# Shaping a minibinder for nucleoid-associated protein E3J47_06365

The target is the nucleoid-associated protein E3J47_06365, from the bacterial candidate phyla.

Target sequence: MVRKLGEGIKRQEERVKNIMREAQKLQAKLLEELRKVKVEGSAGGGMVRIEMDGEQTVISVKIEPQILEDKDISMLEDLILAAFNDAKKKVTEETQESFKSITGFSIPT

Its binding site is built mainly from two helical stretches. The first presents hydrophobic side chains, including V16, I19, M20, L26, L30, L31 and L34, among charged ones such as E22, K25, K29 and R35. The second contributes T95, Q96, F99 and I102. Loops add the acidic E55 and the aromatic F105.

The binder is a helical protein of 83 residues.

Starting sequence: SLVYSLINKYAAGGNGPPAKEFVEEIIKQLPDLSPEERKALIKQFKDENEKLLGKDFPELKDLIDKGIDEIEKRANEIIDAQN

Predicted complex (target, then binder):
């Protein structure tokens, strides 16, 4: 009986270790999928476009030459900020969708 | 492991069961642990979340932590119903 009780405790400890290891693999998988995310934020009807990855690193900035002809630096700065914020919003949305898709949870904001 | 297999099937766009069945299985298993074991497991998992995700993916880390809290809440409801 004492040996059989000790085996039951050992099996629960193995279950906890297995759950923790599998949860860590799940976290790594979610992170791997999110690192594959690439989005494009845009502003000014596409005159400024920013490509961003899932780690929120900017990959590229594309500016239509026509906006430079006006020499309105303040307008260009506003469009860059708007495109950057649009890209960040899209990364956040992809993160939430990935979490929901993999876990089945919808977490209220 | 069962958990990893379910997630791989679902995440690959495959033909496996939905990932929520994995979450429901954990909720079913947590009441079988002692209160001390449950608290230790939850703390350990949140600590690993912070270590892995806290710097580069704080939004995902926050979502996972909230998911863990919901799992604990549901496990406690099961325990209360048994008493």
């Amino acid at each position: 009986m004492v040996r059989k009780l000790g085996e039951g405790i050992k099996r629960q400890e193995e279950r906890v270790k297995n759950i923790m290891r599998e949860a860590q693999k799940l976290q790594a998988k979610l992170l791997e999928e999110l690192r594959k995310v690439k989005v494009e934020g845009s502003a000014g009807g596409g005159m400024v476009r920013i490509e961003m990855d899932g780690e929120q690193t900017v990959i590229s900035v594309k500016i239509e030459p026509q906006i430079l002809e006006d020499k309105d630096i303040s307008m260009l700065e506003d469009l860059i900020l708007a495109a950057f914020n649009d890209a960040k919003k899209k990364v956040t949305e992809e993160t939430q969708e990935s979490f929901k898709s993999i876990t089945g949870f919808s977490i209220p904001t | 492991s069962l958990v990893y297999s379910l997630i791989n099937k679902y995440a690959a766009g495959g033909n496996g069961p939905p990932a929520k069945e994995f979450v429901e299985e954990i909720i079913k298993q947590l009441p079988d642990l002692s209160p001390e074991e449950r608290k230790a497991l939850i703390k350990q998992f949140k600590d690993e979340n912070e270590k892995l995700l806290g710097k580069d993916f704080p939004e995902l880390k926050d979502l996972i932590d909230k998911g863990i809290d919901e799992i604990e809440k549901r496990a406690n409801e099961i325990i209360d119903a048994q008493n």

All structures and outcomes here are computed by prediction, and none is measured in an experiment. Each candidate is made from, and compared with, the best design so far, called the baseline. Mutations always refer to the binder.

## I71A

The change I71A loosens the binder's predicted hold on the target. In the baseline, I71 on the binder's fourth helix rests against the target's F105. With alanine there, the binder cannot be placed on the target reliably. A methyl group is probably too short to support the aromatic ring, and isoleucine stays.

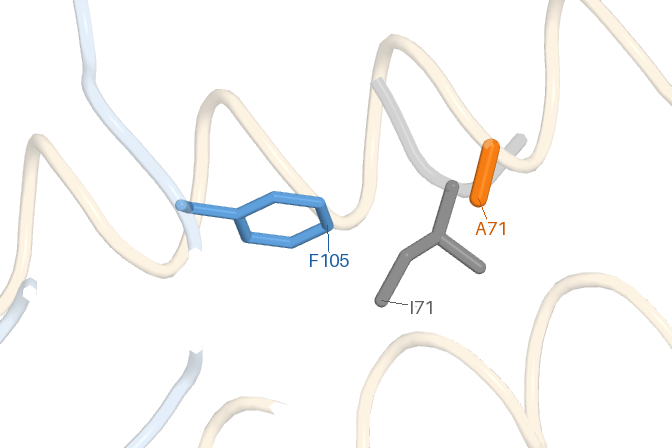
I71A, overlaid on the baseline pose near the target's F105, with the old side chain in gray, the new in orange and the target in blue. Throughout, dashed lines are the polar contacts of just the one model drawn; the discussion ignores those that don't recur across predictions.

## I64L

I64L amounts to a predicted setback. The binder's I64, also on helix 4, touches the target's L30 and F99, bridging the two helical stretches. The leucine variant yields no dependable binding arrangement and is dropped. Since the two side chains match in size and are both hydrophobic, the position appears sensitive to shape.

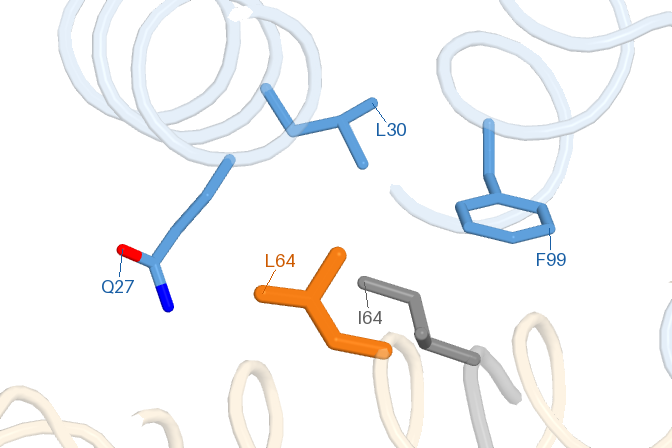
I64L with the target's Q27, L30 and F99.

## L60I and I64F

Of the baseline and the variant carrying L60I and I64F, the better predicted binder is the variant. On helix 4, isoleucine at position 60 keeps the target's L34 and T95 but gives up L30. Phenylalanine at position 64 retains the target's L30 and F99 and also reaches L31. Meanwhile, the binder's L53 and F57 lose touch with that same L31, and F57 also leaves the target's L34.

The larger ring may fill the hydrophobic space between the target's helices more completely, although the gain cannot be assigned to either mutation alone. Both enter the baseline.

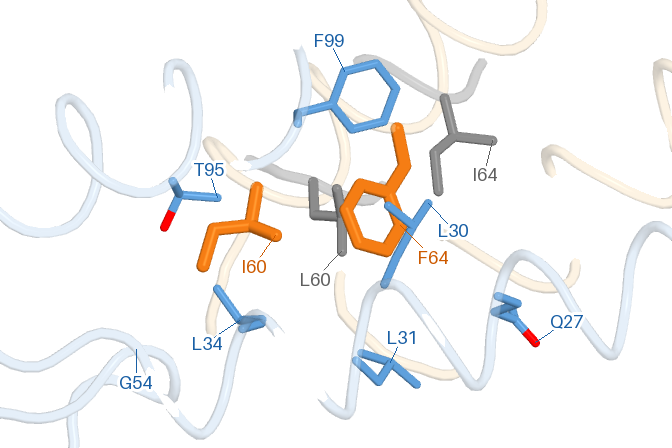
L60I and I64F among target residues including L30, L31, L34, T95 and F99.

## F57D

F57D counts as a loss for predicted binding. The binder's F57, in a loop, lies against the target's E55. Aspartate instead forms a salt bridge with the target's R35, and the binder shifts. It gains contacts with the target's E22 and L31 while losing some with K25, L26 and K29.

A negative charge may be unwelcome beside E55, and the new ion pair does not appear to repay the rearrangement. The baseline is unchanged.

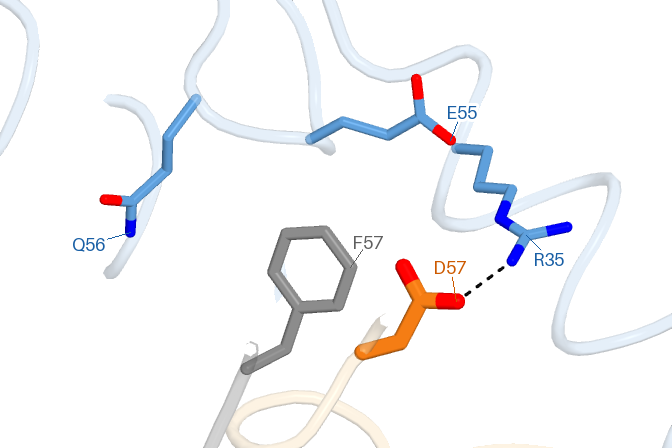
F57D with the target's R35, E55 and Q56.

## Q29E and Q44L

With Q29E and Q44L, the binder is expected to bind far less readily. In the baseline, Q29 on helix 2 meets the target's I19, and Q44 on helix 3 meets the target's M20. The double mutant has no trustworthy modelled complex and is discarded. One mutation puts a charge beside a hydrophobic residue and the other removes a polar amide, so either or both could be responsible.

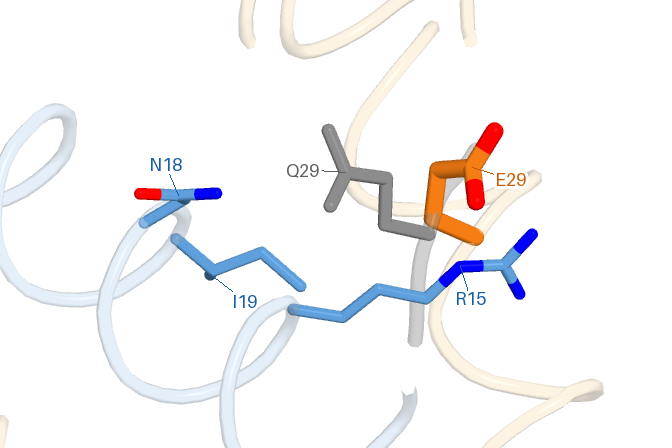
Q29E with the target's R15, N18 and I19.

## Q44I

Changing Q44 to isoleucine makes the predicted hold looser. Glutamine lies against the target's M20, whereas the isoleucine variant's position on the target is uncertain. A hydrophobic residue might seem a natural partner for methionine, but a shorter, branched one may lack the reach and flexibility needed here. Glutamine is retained.

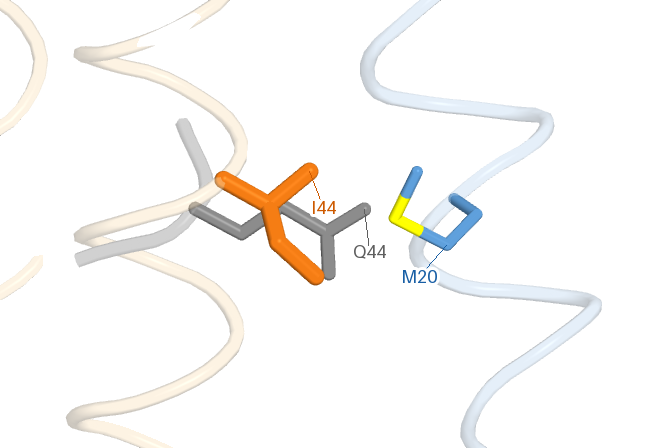
Q44I beside the target's M20.

## R74T

R74T is a large setback in the prediction. The binder's R74, on helix 4, leans on the target's F105, and with threonine no reliable complex emerges. Arginine's long chain and flat guanidinium group can both lie against an aromatic ring, which threonine is probably too short to do. The mutation is rejected.

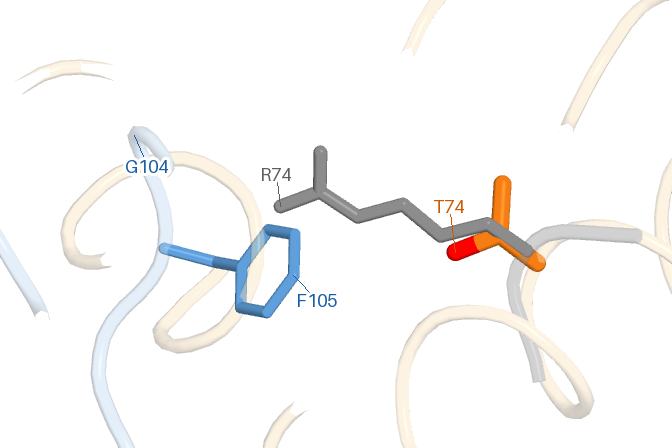
R74T, overlaid on the baseline pose, with the target's G104 and F105.

## K20F

Between the baseline and the K20F variant, the prediction prefers the baseline. The binder's K20, on helix 2, shares a backbone-to-backbone hydrogen bond with the target's I102. The phenylalanine variant cannot be positioned with confidence. Because that bond does not require a lysine side chain, the contact alone does not explain the loss. Lysine stays.

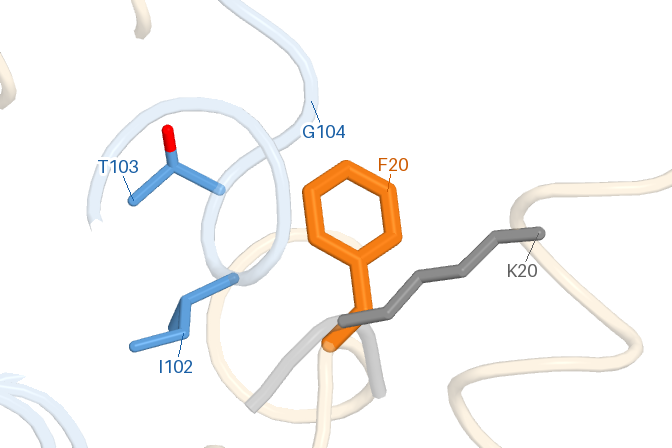
K20F with the target's I102, T103 and G104.

## F45L and F64Y

F45L with F64Y is a losing combination for predicted binding. The binder's F45, on helix 3, covers the target's M20 and A23, while its F64 sits against the target's L30, L31 and F99. The variant finds no well-defined placement and is set aside. Shrinking one side chain could leave a gap, and adding a hydroxyl to the other could disturb a nonpolar cluster, but this candidate cannot separate the two effects.

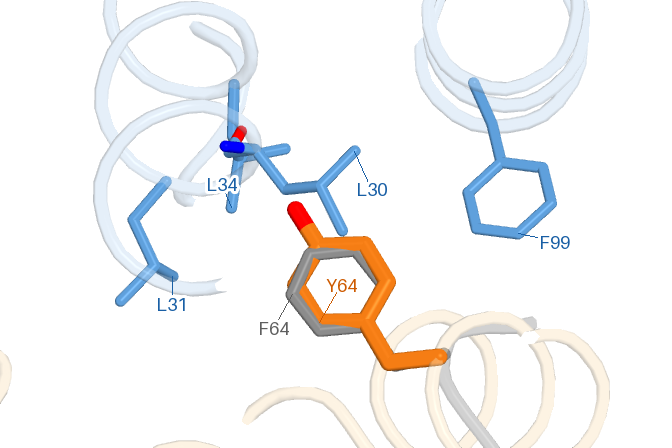
F64Y with the target's L30, L31, L34 and F99.

## L63V

Carrying L63V, the binder is predicted to engage the target more readily. Leucine at this helix 4 position touches the target's T95, Q96, F99 and I107, and valine keeps only Q96 and F99. Elsewhere, the target's K29 gains a hydrogen bond with the backbone of the binder's P17 and a contact with the binder's F22.

The smaller side chain may let the rest of the binder settle more favorably, outweighing the local losses. V63 joins the baseline.

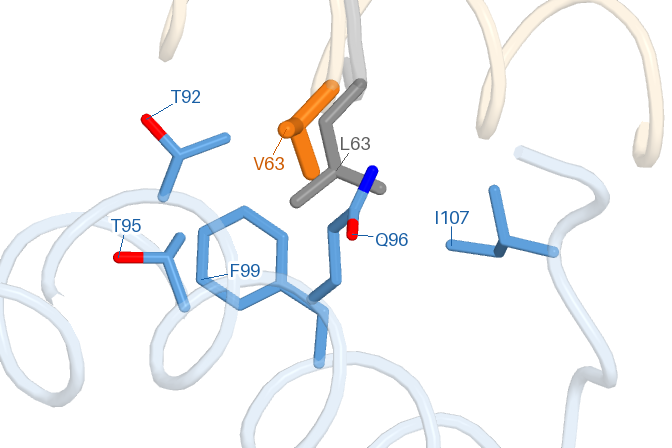
L63V with the target's T92, T95, Q96, F99 and I107.

## F22E and F64Y

Together, F22E and F64Y loosen the modelled hold. On helix 2, glutamate keeps phenylalanine's contacts with the target's K25, L26 and K29 and adds a salt bridge to K29. However, it also sits close to the target's own E22, a like charge. Tyrosine at position 64 still touches the target's L30 and hydrogen-bonds to its backbone, but loses L31 and F99.

Elsewhere, the binder's P18 and A19 gain interactions with the target's I102, while its A11 loses packing and its P17 loses the hydrogen bond. Repulsion and reduced hydrophobic contact plausibly outweigh the new polar bonds. Neither mutation is kept.

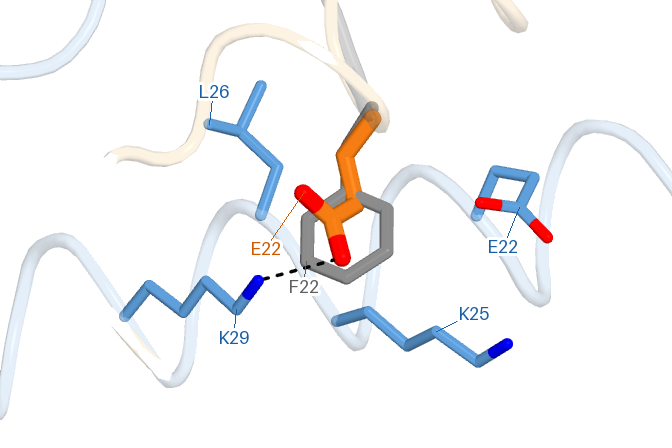
The binder's F22E with the target's E22, K25, L26 and K29.

## F45L

On its own, F45L is a predicted setback. Leucine still meets the target's M20 and A23, and the binder's V63 gains the target's T95. But the binder's L6, A11 and F22 part from the target's A28, E32 and K29, respectively. The bulk of the ring may help set the angle at which the binder lies, with effects beyond its immediate neighbors. F45 remains.

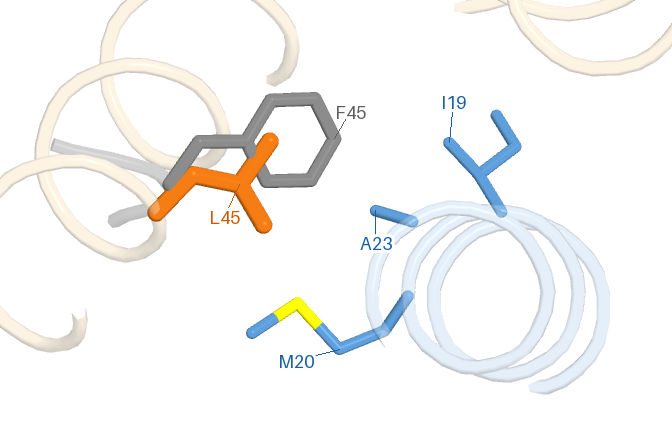
F45L with the target's I19, M20 and A23.

## F22L

Set against the baseline, the F22L variant is the better predicted binder. Leucine preserves the contacts with the target's K25, L26 and K29 and also nestles against the target's E22. The binder's first helix gives up some packing on the target's K25 and A28.

A compact, uncharged side chain seems to suit this patch, where the target's L26 is flanked by charges of both signs. Leucine can touch their hydrocarbon stems without the repulsion that glutamate risks. F22L is carried forward.

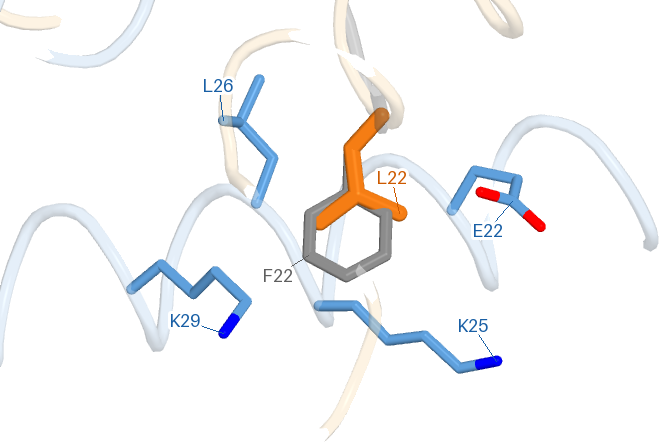
F22L with the target's E22, K25, L26 and K29.

## L33H and I71L

L33H with I71L rates as a heavy loss for predicted binding. The binder's L33, in a loop, contacts the target's V16 and I19, and its I71 supports the target's F105. No convincing complex is obtained for the variant, so the baseline stands. Histidine brings polarity to a hydrophobic patch and leucine alters the shape offered to the ring, though their separate costs are unknown.

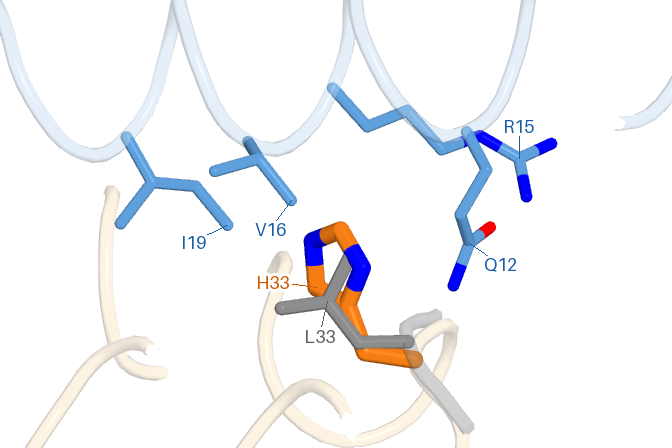
L33H, overlaid on the baseline pose, with the target's Q12, R15, V16 and I19.

## F57M and K66T

With F57M and K66T, the binder is expected to bind more readily. Methionine at loop position 57 stays against the target's E55 but lets go of Q56. On helix 4, K66 only grazes the target's Q96, and threonine makes no lasting contact. The binder's Y10 and A11 regain the target's K25 and A28, and its V63 takes over from I60 against the target's T95.

Flexible, neutral methionine may ease the fit beside E55, but threonine could also act indirectly. Both mutations pass into the baseline.

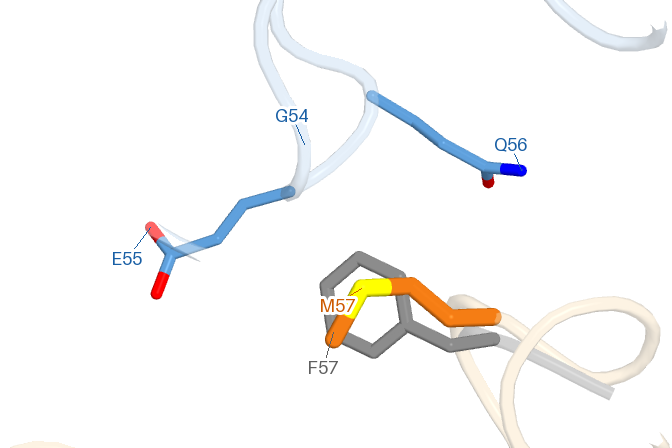
F57M with the target's G54, E55 and Q56.

## E70D

The change E70D leaves the predicted hold about as tight as before. Both acids at this helix 4 position touch the target's F105, suggesting that the contact tolerates a slightly shorter chain. The binder's L52 picks up the target's L31, while its K20 loses the target's G104. The baseline keeps glutamate.

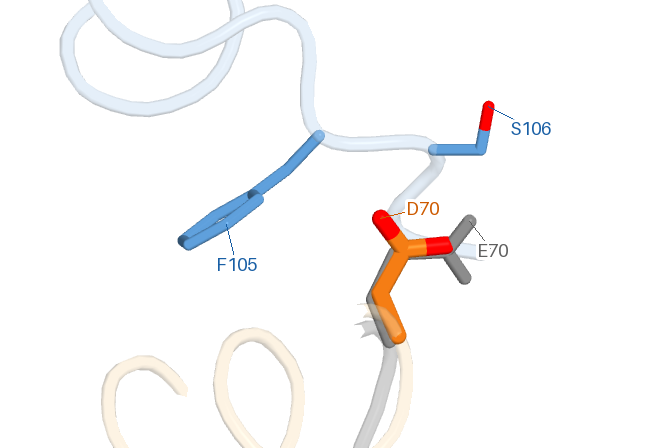
E70D with the target's F105 and S106.

## V23I

V23I is an essentially neutral change in the prediction. On helix 2, isoleucine meets the same target residues as valine: L26, T103 and F105. The binder's L33 and R74 gain contacts while its K20 and V63 lose some. There seems to be room for the extra carbon but little benefit from it, and valine stays.

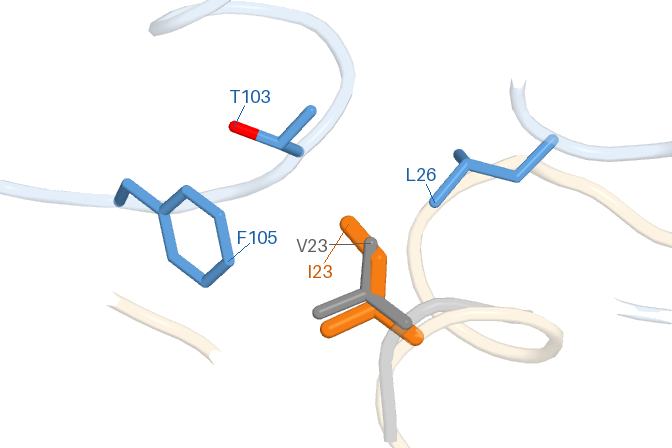
V23I with the target's L26, T103 and F105.

## The resulting design

The best design carries F22L, F57M, L60I, L63V, I64F and K66T. It is predicted to bind far better than the starting design, and its interface is modelled with confidence.

Final sequence: SLVYSLINKYAAGGNGPPAKELVEEIIKQLPDLSPEERKALIKQFKDENEKLLGKDMPEIKDVFDTGIDEIEKRANEIIDAQN

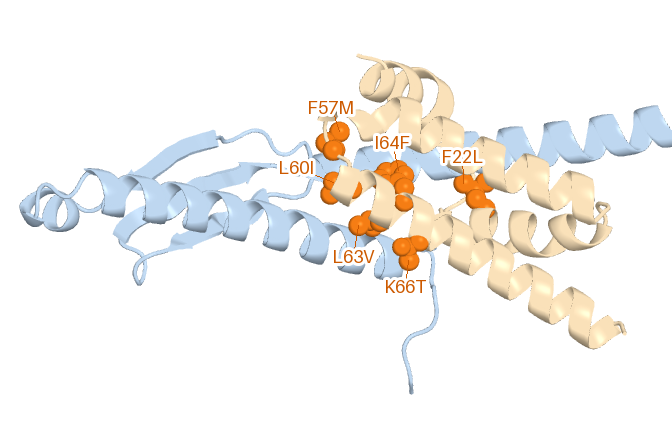
The whole final complex, with the target in pale blue, the binder in pale orange and the side chains that differ from the start as orange spheres.

## What this target wants from a binder

The predictions favor well-fitted nonpolar side chains along the target's helices. Phenylalanine at binder position 64, introduced together with isoleucine at 60, spans the target's L30, L31 and F99. The preferred size varies by position: phenylalanine outperforms leucine at binder position 45, leucine outperforms phenylalanine at 22, and valine outperforms leucine at 63.

Near the target's F105, the predictions favor keeping the binder's I71 and R74, although the arginine's contact is not present in every model. Binder positions 23 and 70 tolerate the conservative swaps tried. The binder's K20 and Q44 are best retained, as are Q29 and L33 on the weaker evidence of paired mutations. Binder position 57 appears to suit an uncharged residue, with methionine doing well alongside threonine at 66.

The predictions disfavor sharply shortening the side chains beside the target's F105 and placing acids near its E22 or E55. At binder position 64, leucine fares poorly, as do both pairings that include tyrosine. In these models, a new salt bridge or hydrogen bond is no assurance of improvement when it disturbs the surrounding fit.